The target is a Pasteurellaceae protein containing a tRNA nuclease CdiA C-terminal domain: MNSVAARSGFKPVKDGTYGVNGKHGFDHVLVYEKDGIPLIIDSKQISKQGTIQISTKAAGNTNQLSEKWIDNVMSKINNKGEAYNILKRAEIKGVSVKTMIVAVDKTTGDIKLIPVTVPNKN

The starting design was a 78-residue minibinder: SLYYRINPGIVEIRDDDGNIISEARPYAVFLRANIRKGFRELVRIILSYLGVDIDELSDEEKEEIWEDLEEFIEEVEQ

A model of the two together, with the target as the first chain:
Amino acid sequence: MNSVAARSGFKPVKDGTYGVNGKHGFDHVLVYEKDGIPLIIDSKQISKQGTIQISTKAAGNTNQLSEKWIDNVMSKINNKGEAYNILKRAEIKGVSVKTMIVAVDKTTGDIKLIPVTVPNKN
Amino acid sequence: SLYYRINPGIVEIRDDDGNIISEARPYAVFLRANIRKGFRELVRIILSYLGVDIDELSDEEKEEIWEDLEEFIEEVEQ
């Protein structure tokens, strides 16, 4: 009775990318249970002014980490691997996706776990 | 010694022109030197965000989760 194999998607995966050399798209995707809430984690830095900058032109002119951005990245993924399957399963079942920034503060070196809800552009 | 703090101040998320797009409150702030020592609380915080109360899980389930996330935490530490 080893349920760990059934939850292999909980280990963060990095295959949710597109574009030349996989430079765009999802940083990390994970889910605790197969049908649970997926989490998208993005790595950022906090400036000396205490702010995080995100792109508002990502994935076809969207705010990075917004719902529209997630939809657009999903449509662009080259390799429909584990990250795609996690998020597609959530979409099919109507399970909301959550997003989090993990950020290093450039002044202190501290690491901050920041749940975010980034609004859609427009 | 304190491994992490909860309810720290708000972080502003800004676009390239400096406009505020969103404001967010970190769930936790880990001192870099302590992140490995606070690893199990970091896992609790992530699970809590996903609606999973780690205290309701068996010891076997907790160990599986800790093992699954340990490699990610090492990446964050770097």

The site centred on target strands around I52–I54 and I111–L113, which paired backbone to backbone with the binder's first and third strands. The binder's helices covered a largely hydrophobic surface that included target F10, Y32, L39 and M100. Nothing was tested at the bench: all structures and binding effects here are computed predictions.

## Variant 1: A24T+L50V

Binder A24, in the second strand, grazed target I114, P115 and V116, while L50, in the second helix, rested on target I37 and L39. Predicted affinity was higher, and this variant became the template, the design on which further substitutions were made.

T24 packed against target I114 and hydrogen-bonded to the P115 backbone. V50 kept the leucine's partners and added target Y32 and K98. Either substitution could account for the gain.

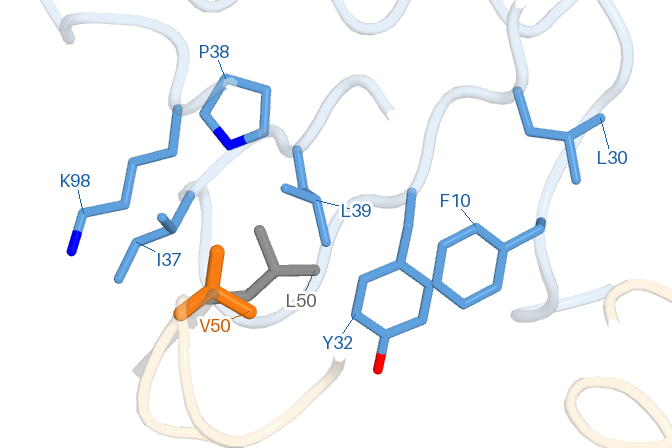
L50V beside target Y32, I37, L39 and K98, with the old side chain gray, the new one orange and target residues blue. In every panel, a dashed line is a polar contact in that particular model; the text counts only contacts that most of the models share.

## Variant 2: V11T+E12L

In the binder's first strand, V11 touched target I52 and I114, and E12 paired with the I52 backbone. The variant was predicted to bind far worse.

L12 kept the pairing and reached target T51, but T11 lost I114. A hydroxyl may be poorly suited to that hydrophobic spot, though the leucine could share the blame.

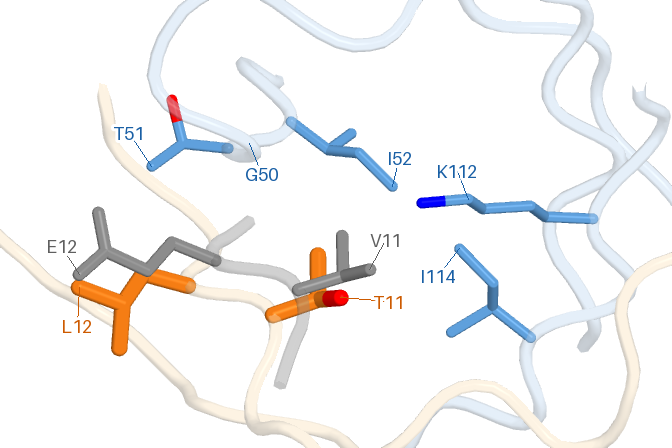
V11T+E12L with target T51, I52 and I114.

## Variant 3: D15T+L47Y+F72Y

Binder loop residue D15 touched target T56, and L47, in the second helix, met target F10 and Y32. F72, in the third helix, lay against target L30, I41, S43 and V102. These substitutions were expected to reduce affinity sharply.

The binder shifted. T15 and Y47 kept their partners, but Y72 now faced target S3, V4 and R7. Possibly the phenylalanine's mostly nonpolar site could not accommodate an added hydroxyl.

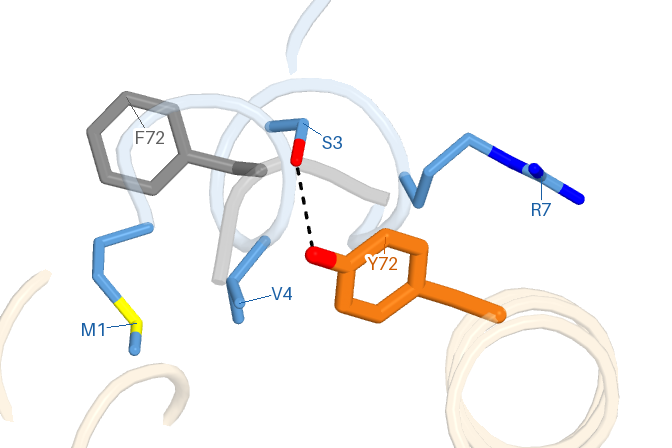
F72Y near target S3, V4 and R7, with the old binder laid onto the new pose.

## Variant 4: I6V+L31A+I65V

In the binder's loops, I6 had no stable target contact and L31 only brushed target D110. I65, in the third helix, touched target F10 and Y32. The combination was superior by the score and became the template.

V6 and A31 behaved like their predecessors, while V65 kept target F10 and lost Y32. The contacts do not explain the improvement.

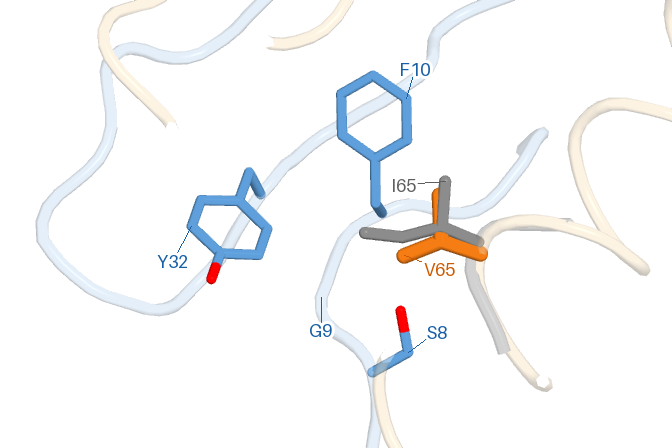
I65V with target F10 and Y32.

## Variant 5: Y27G

Binder Y27, in the third strand, paired with the backbone of target L113 and leaned on P115. Glycine was predicted to impair binding severely.

The pairing survived, but the P115 contact vanished, and binder P26 lost target K112 and I114. Removing the ring probably both reduced packing and loosened the strand.

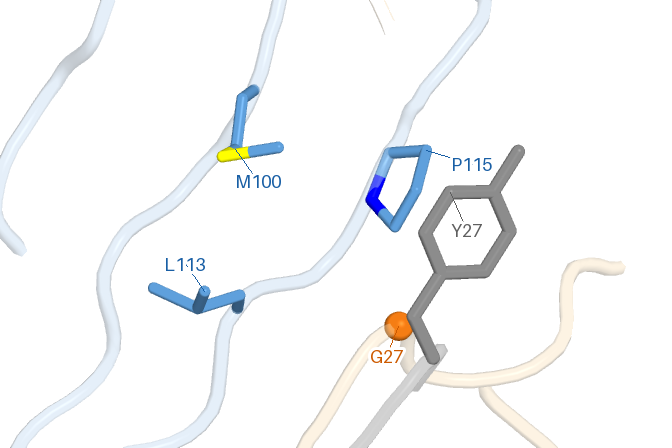
Y27G with target M100, L113 and P115.

## Variant 6: I35E+V50Y

I35, in the binder's first helix, covered target I111. Binder V50 sat among target I37, L39 and K98. The variant was far inferior by the score.

No reliable binding arrangement emerged, so its contacts are unknown. A charge against a hydrophobic surface and a bulky ring in a valine's space are both plausible causes.

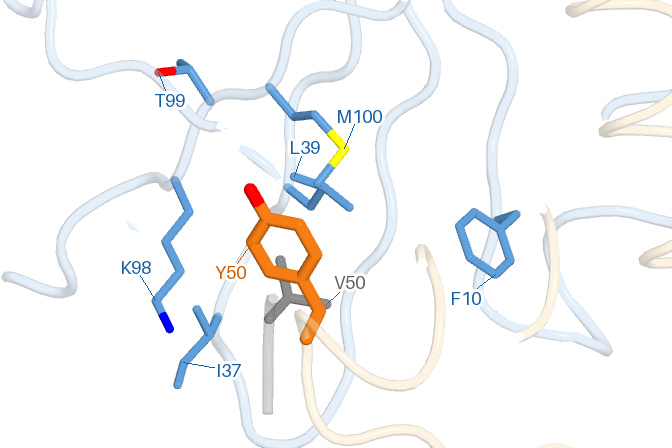
V50Y with target I37, L39 and K98.

## Variant 7: Y49F+V65I+D68G

Y49, in the binder's second helix, contacted target L39, K98, M100 and P115 and hydrogen-bonded to the T99 backbone. Binder V65 and D68 both touched target F10, with D68 also reaching P12. Predicted affinity was much lower.

F49 kept most of the packing but lost the T99 bond, I65 regained target Y32, and G68 made little contact. The missing hydroxyl may have mattered, as may glycine's tendency to destabilize helices.

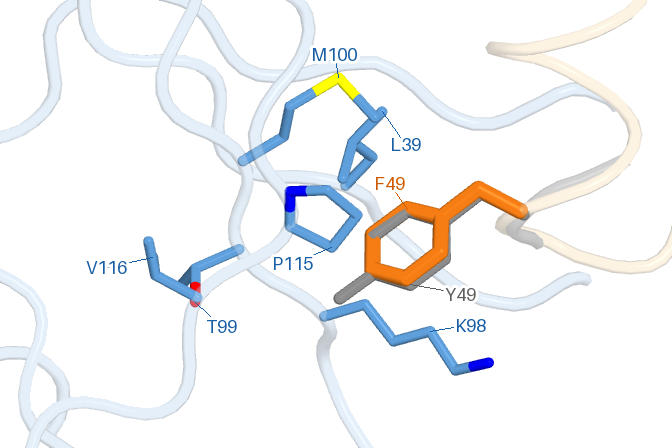
Y49F with target K98, T99, M100 and P115.

## Variant 8: I21T+Y27F+L47A

Binder I21, in the second strand, met target I54 and P119; Y27 engaged target L113 and P115; and L47 touched target F10. Together, the substitutions were expected to reduce affinity greatly.

T21 had no lasting contact, F27 touched target M100 and P115 but lost the L113 pairing, and A47 still reached target F10. Weaker anchoring of the strands seems a likely cause.

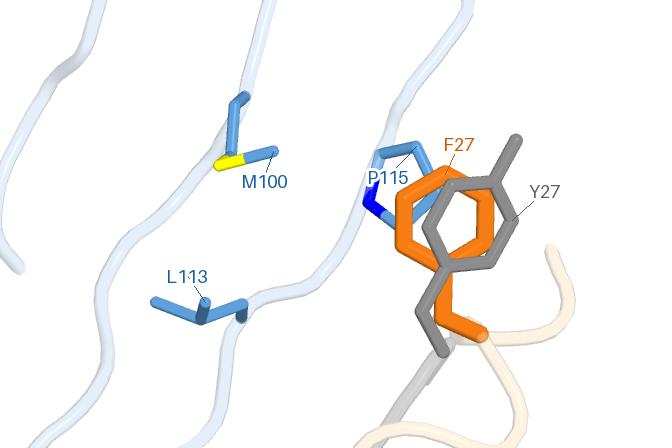
Y27F with target M100, L113 and P115.

## Variant 9: V29L+Y49Q

V29, in the binder's third strand, lay on target D110 and K112, while Y49 occupied its site around target T99. This pair was predicted to bind much worse.

L29 disengaged, and Q49 retained only target M100 and P115. Glutamine can form hydrogen bonds, but probably could not replace a broad, rigid ring.

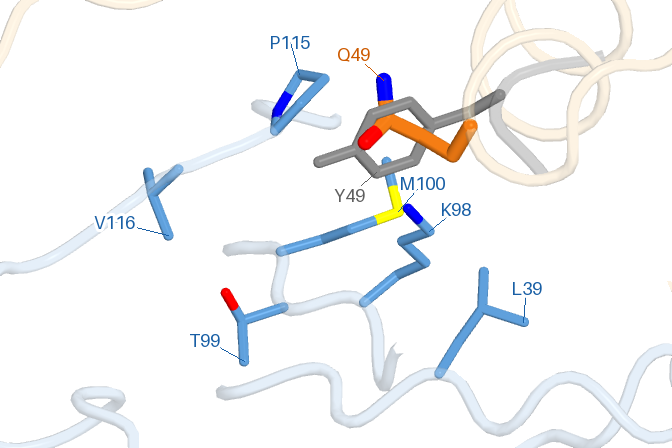
Y49Q with target L39, T99, M100 and P115.

## Variant 10: F30Y

Binder F30, in the third strand, paired with the backbone of target I111 and packed against L113. With tyrosine, predicted affinity was far lower.

Y30 kept the pairing, but its packing moved from L113 to I111, and binder R32 lost a hydrogen bond to target D110. The ring may have shifted to avoid burying its hydroxyl.

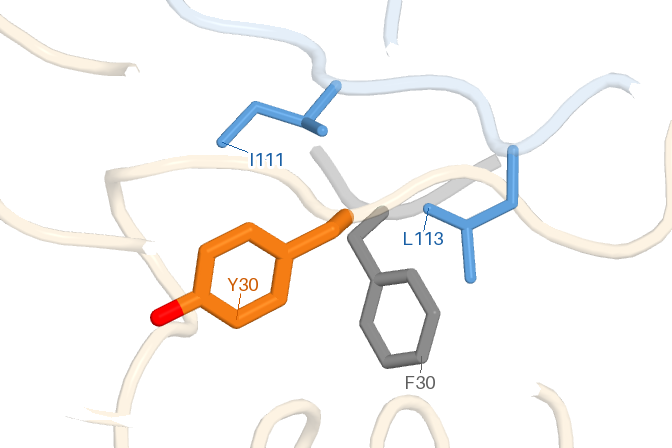
F30Y with target I111 and L113.

## Variant 11: D15N+P26L+V52I

These binder positions all lay in loops: D15 against target T56, P26 against K112 and I114, and V52 against Y32. The set was predicted to impair binding substantially.

N15 only skimmed the target, L26 kept the proline's partners, and binder I52 touched target K34 instead of Y32. Altered loop shapes, including the loss of proline's rigidity, might be responsible.

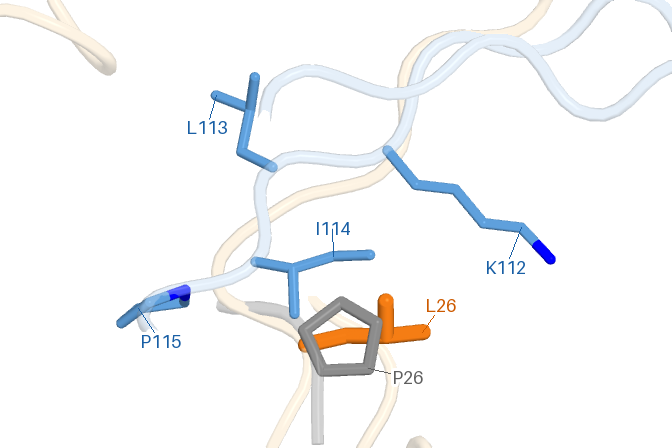
P26L with target K112 and I114.

## Variant 12: Y27D+V52E+E75R

Binder Y27 engaged target L113 and P115, V52 touched target Y32, and E75, in the third helix, hydrogen-bonded to target H28. By the score, the result was greatly inferior.

D27 lost the backbone pairing and R75 found no steady partner. E52 gained a hydrogen bond to target Y32 and a salt bridge to K34, but approached the like-charged D35. The new polar contacts apparently could not offset the costs.

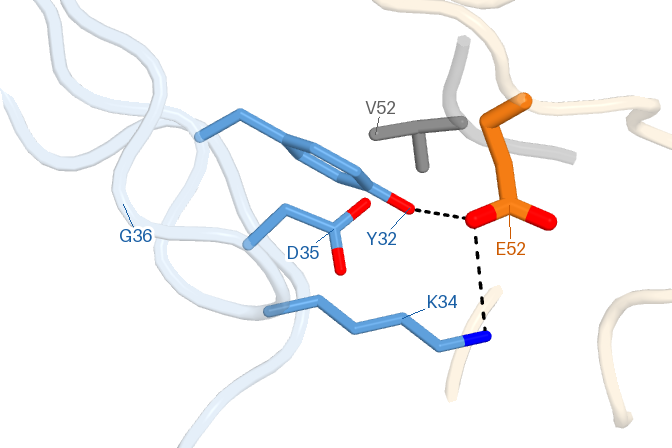
V52E with target Y32, K34 and D35.

## Variant 13: I13V

Binder I13, in the first strand, rested on target I54. Shortening it was expected to reduce affinity by a large margin.

V13 still touched I54, while binder E61 lost its salt bridge to target K34. Looser hydrophobic packing is possible, but the contacts hardly explain so large an effect.

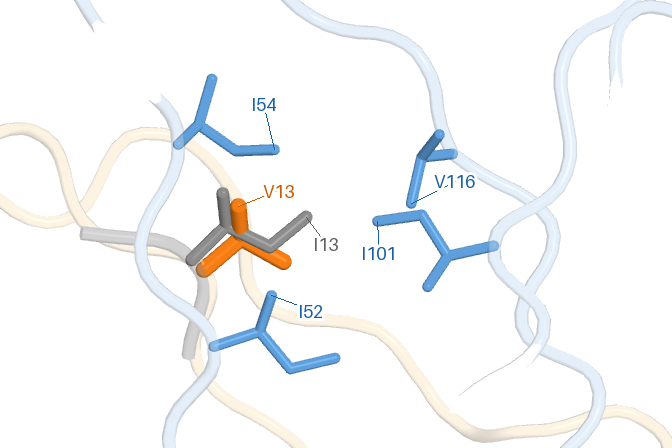
I13V with target I52, I54, I101 and V116.

## Variant 14: L57Y+E77D

Binder loop residue L57 grazed target Y32, and E77, in the third helix, brushed target I111. The variant was predicted to bind far worse.

Y57 packed against target Y32 and hydrogen-bonded to E33, while D77 had no stable contact. Elsewhere, bonds to target D110 and K34 disappeared, perhaps outweighing those additions.

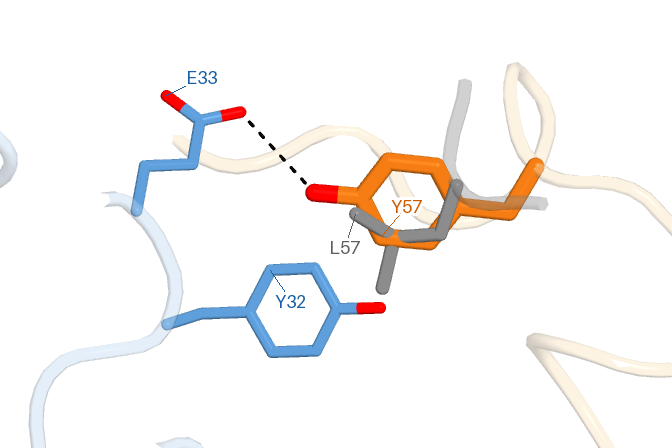
L57Y with target Y32 and E33.

## Variant 15: Y49V

Binder Y49, which spanned target L39, K98, T99, M100 and P115, was here changed alone. Predicted affinity was lower.

V49 retained target K98, M100 and P115 but lost L39, T99 and the hydrogen bonds. Valine presumably supplied some hydrophobic contact without tyrosine's reach.

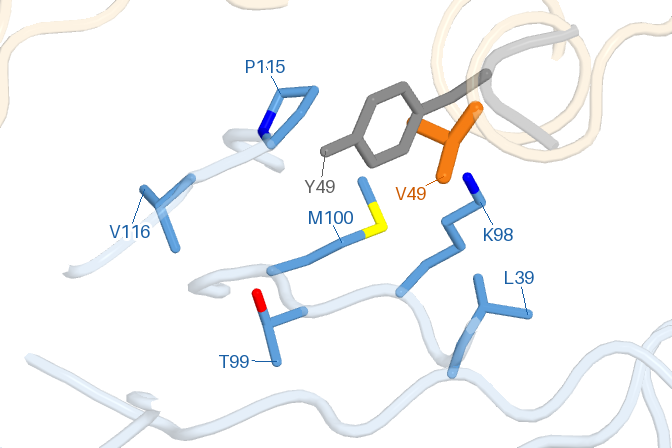
Y49V with target L39, K98, T99 and M100.

## Variant 16: F30D

In the template, binder F30 paired with target I111 and covered L113. Aspartate was predicted to impair binding heavily.

D30 merely brushed target D110 and K112, and the binder moved, losing first-strand contacts with target I52 and I54. As with F30Y, this suggests that the position favors a nonpolar side chain.

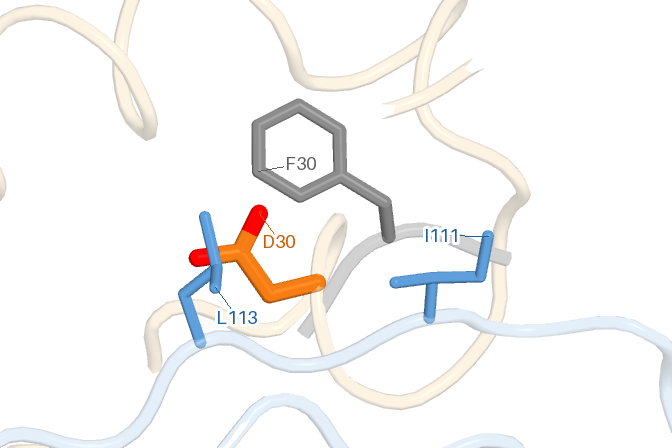
F30D with target I111 and L113.

## Variant 17: E61D

E61, in the binder's third helix, formed a salt bridge with target K34. The shorter acid was predicted to improve binding and was kept.

D61 made no persistent target contact. Binder D68 gained a hydrogen bond to target H28 and binder V76 reached target V104, while binder D68 and L69 left target F10. The helix may have settled into a more favorable position.

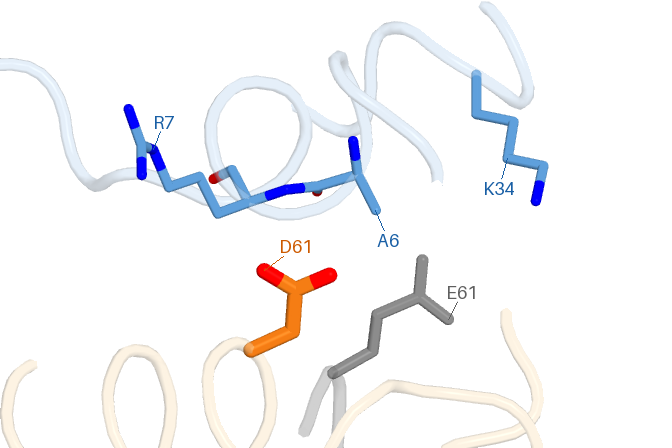
E61D with target A6, R7 and K34.

## The resulting design

The best design was variant 17, carrying I6V+A24T+L31A+L50V+E61D+I65V: SLYYRVNPGIVEIRDDDGNIISETRPYAVFARANIRKGFRELVRIILSYVGVDIDELSDEDKEEVWEDLEEFIEEVEQ

It was predicted to bind far better than the starting design, with a confidently modelled interface.

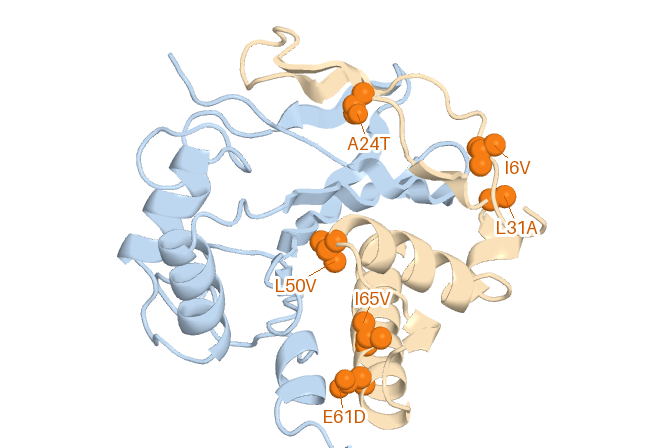
The final complex, with the target pale blue, the binder pale orange and side chains that differ from the start as orange spheres.

## What this target wants

The predictions favor a binder that pairs with both target strand edges and surrounds them with closely fitted hydrophobic side chains. Single substitutions give the clearest evidence, supporting isoleucine at binder position 13 against target I54, tyrosine at 27 against P115, phenylalanine at 30 against L113, and tyrosine at 49 reaching the T99 backbone.

Combined substitutions more tentatively support nonpolar binder residues V11, I21, P26, V29, I35 and F72, along with T24 and V50 as a pair. At binder position 61, aspartate was favored over glutamate despite the lost salt bridge.

The predictions argue against placing charges on the hydrophobic patches, adding hydroxyls to the interface phenylalanines, or putting glycine in a contacting strand or helix. Even conservative substitutions could be costly, so preserving the existing fit looks safer than adding contacts at the rim.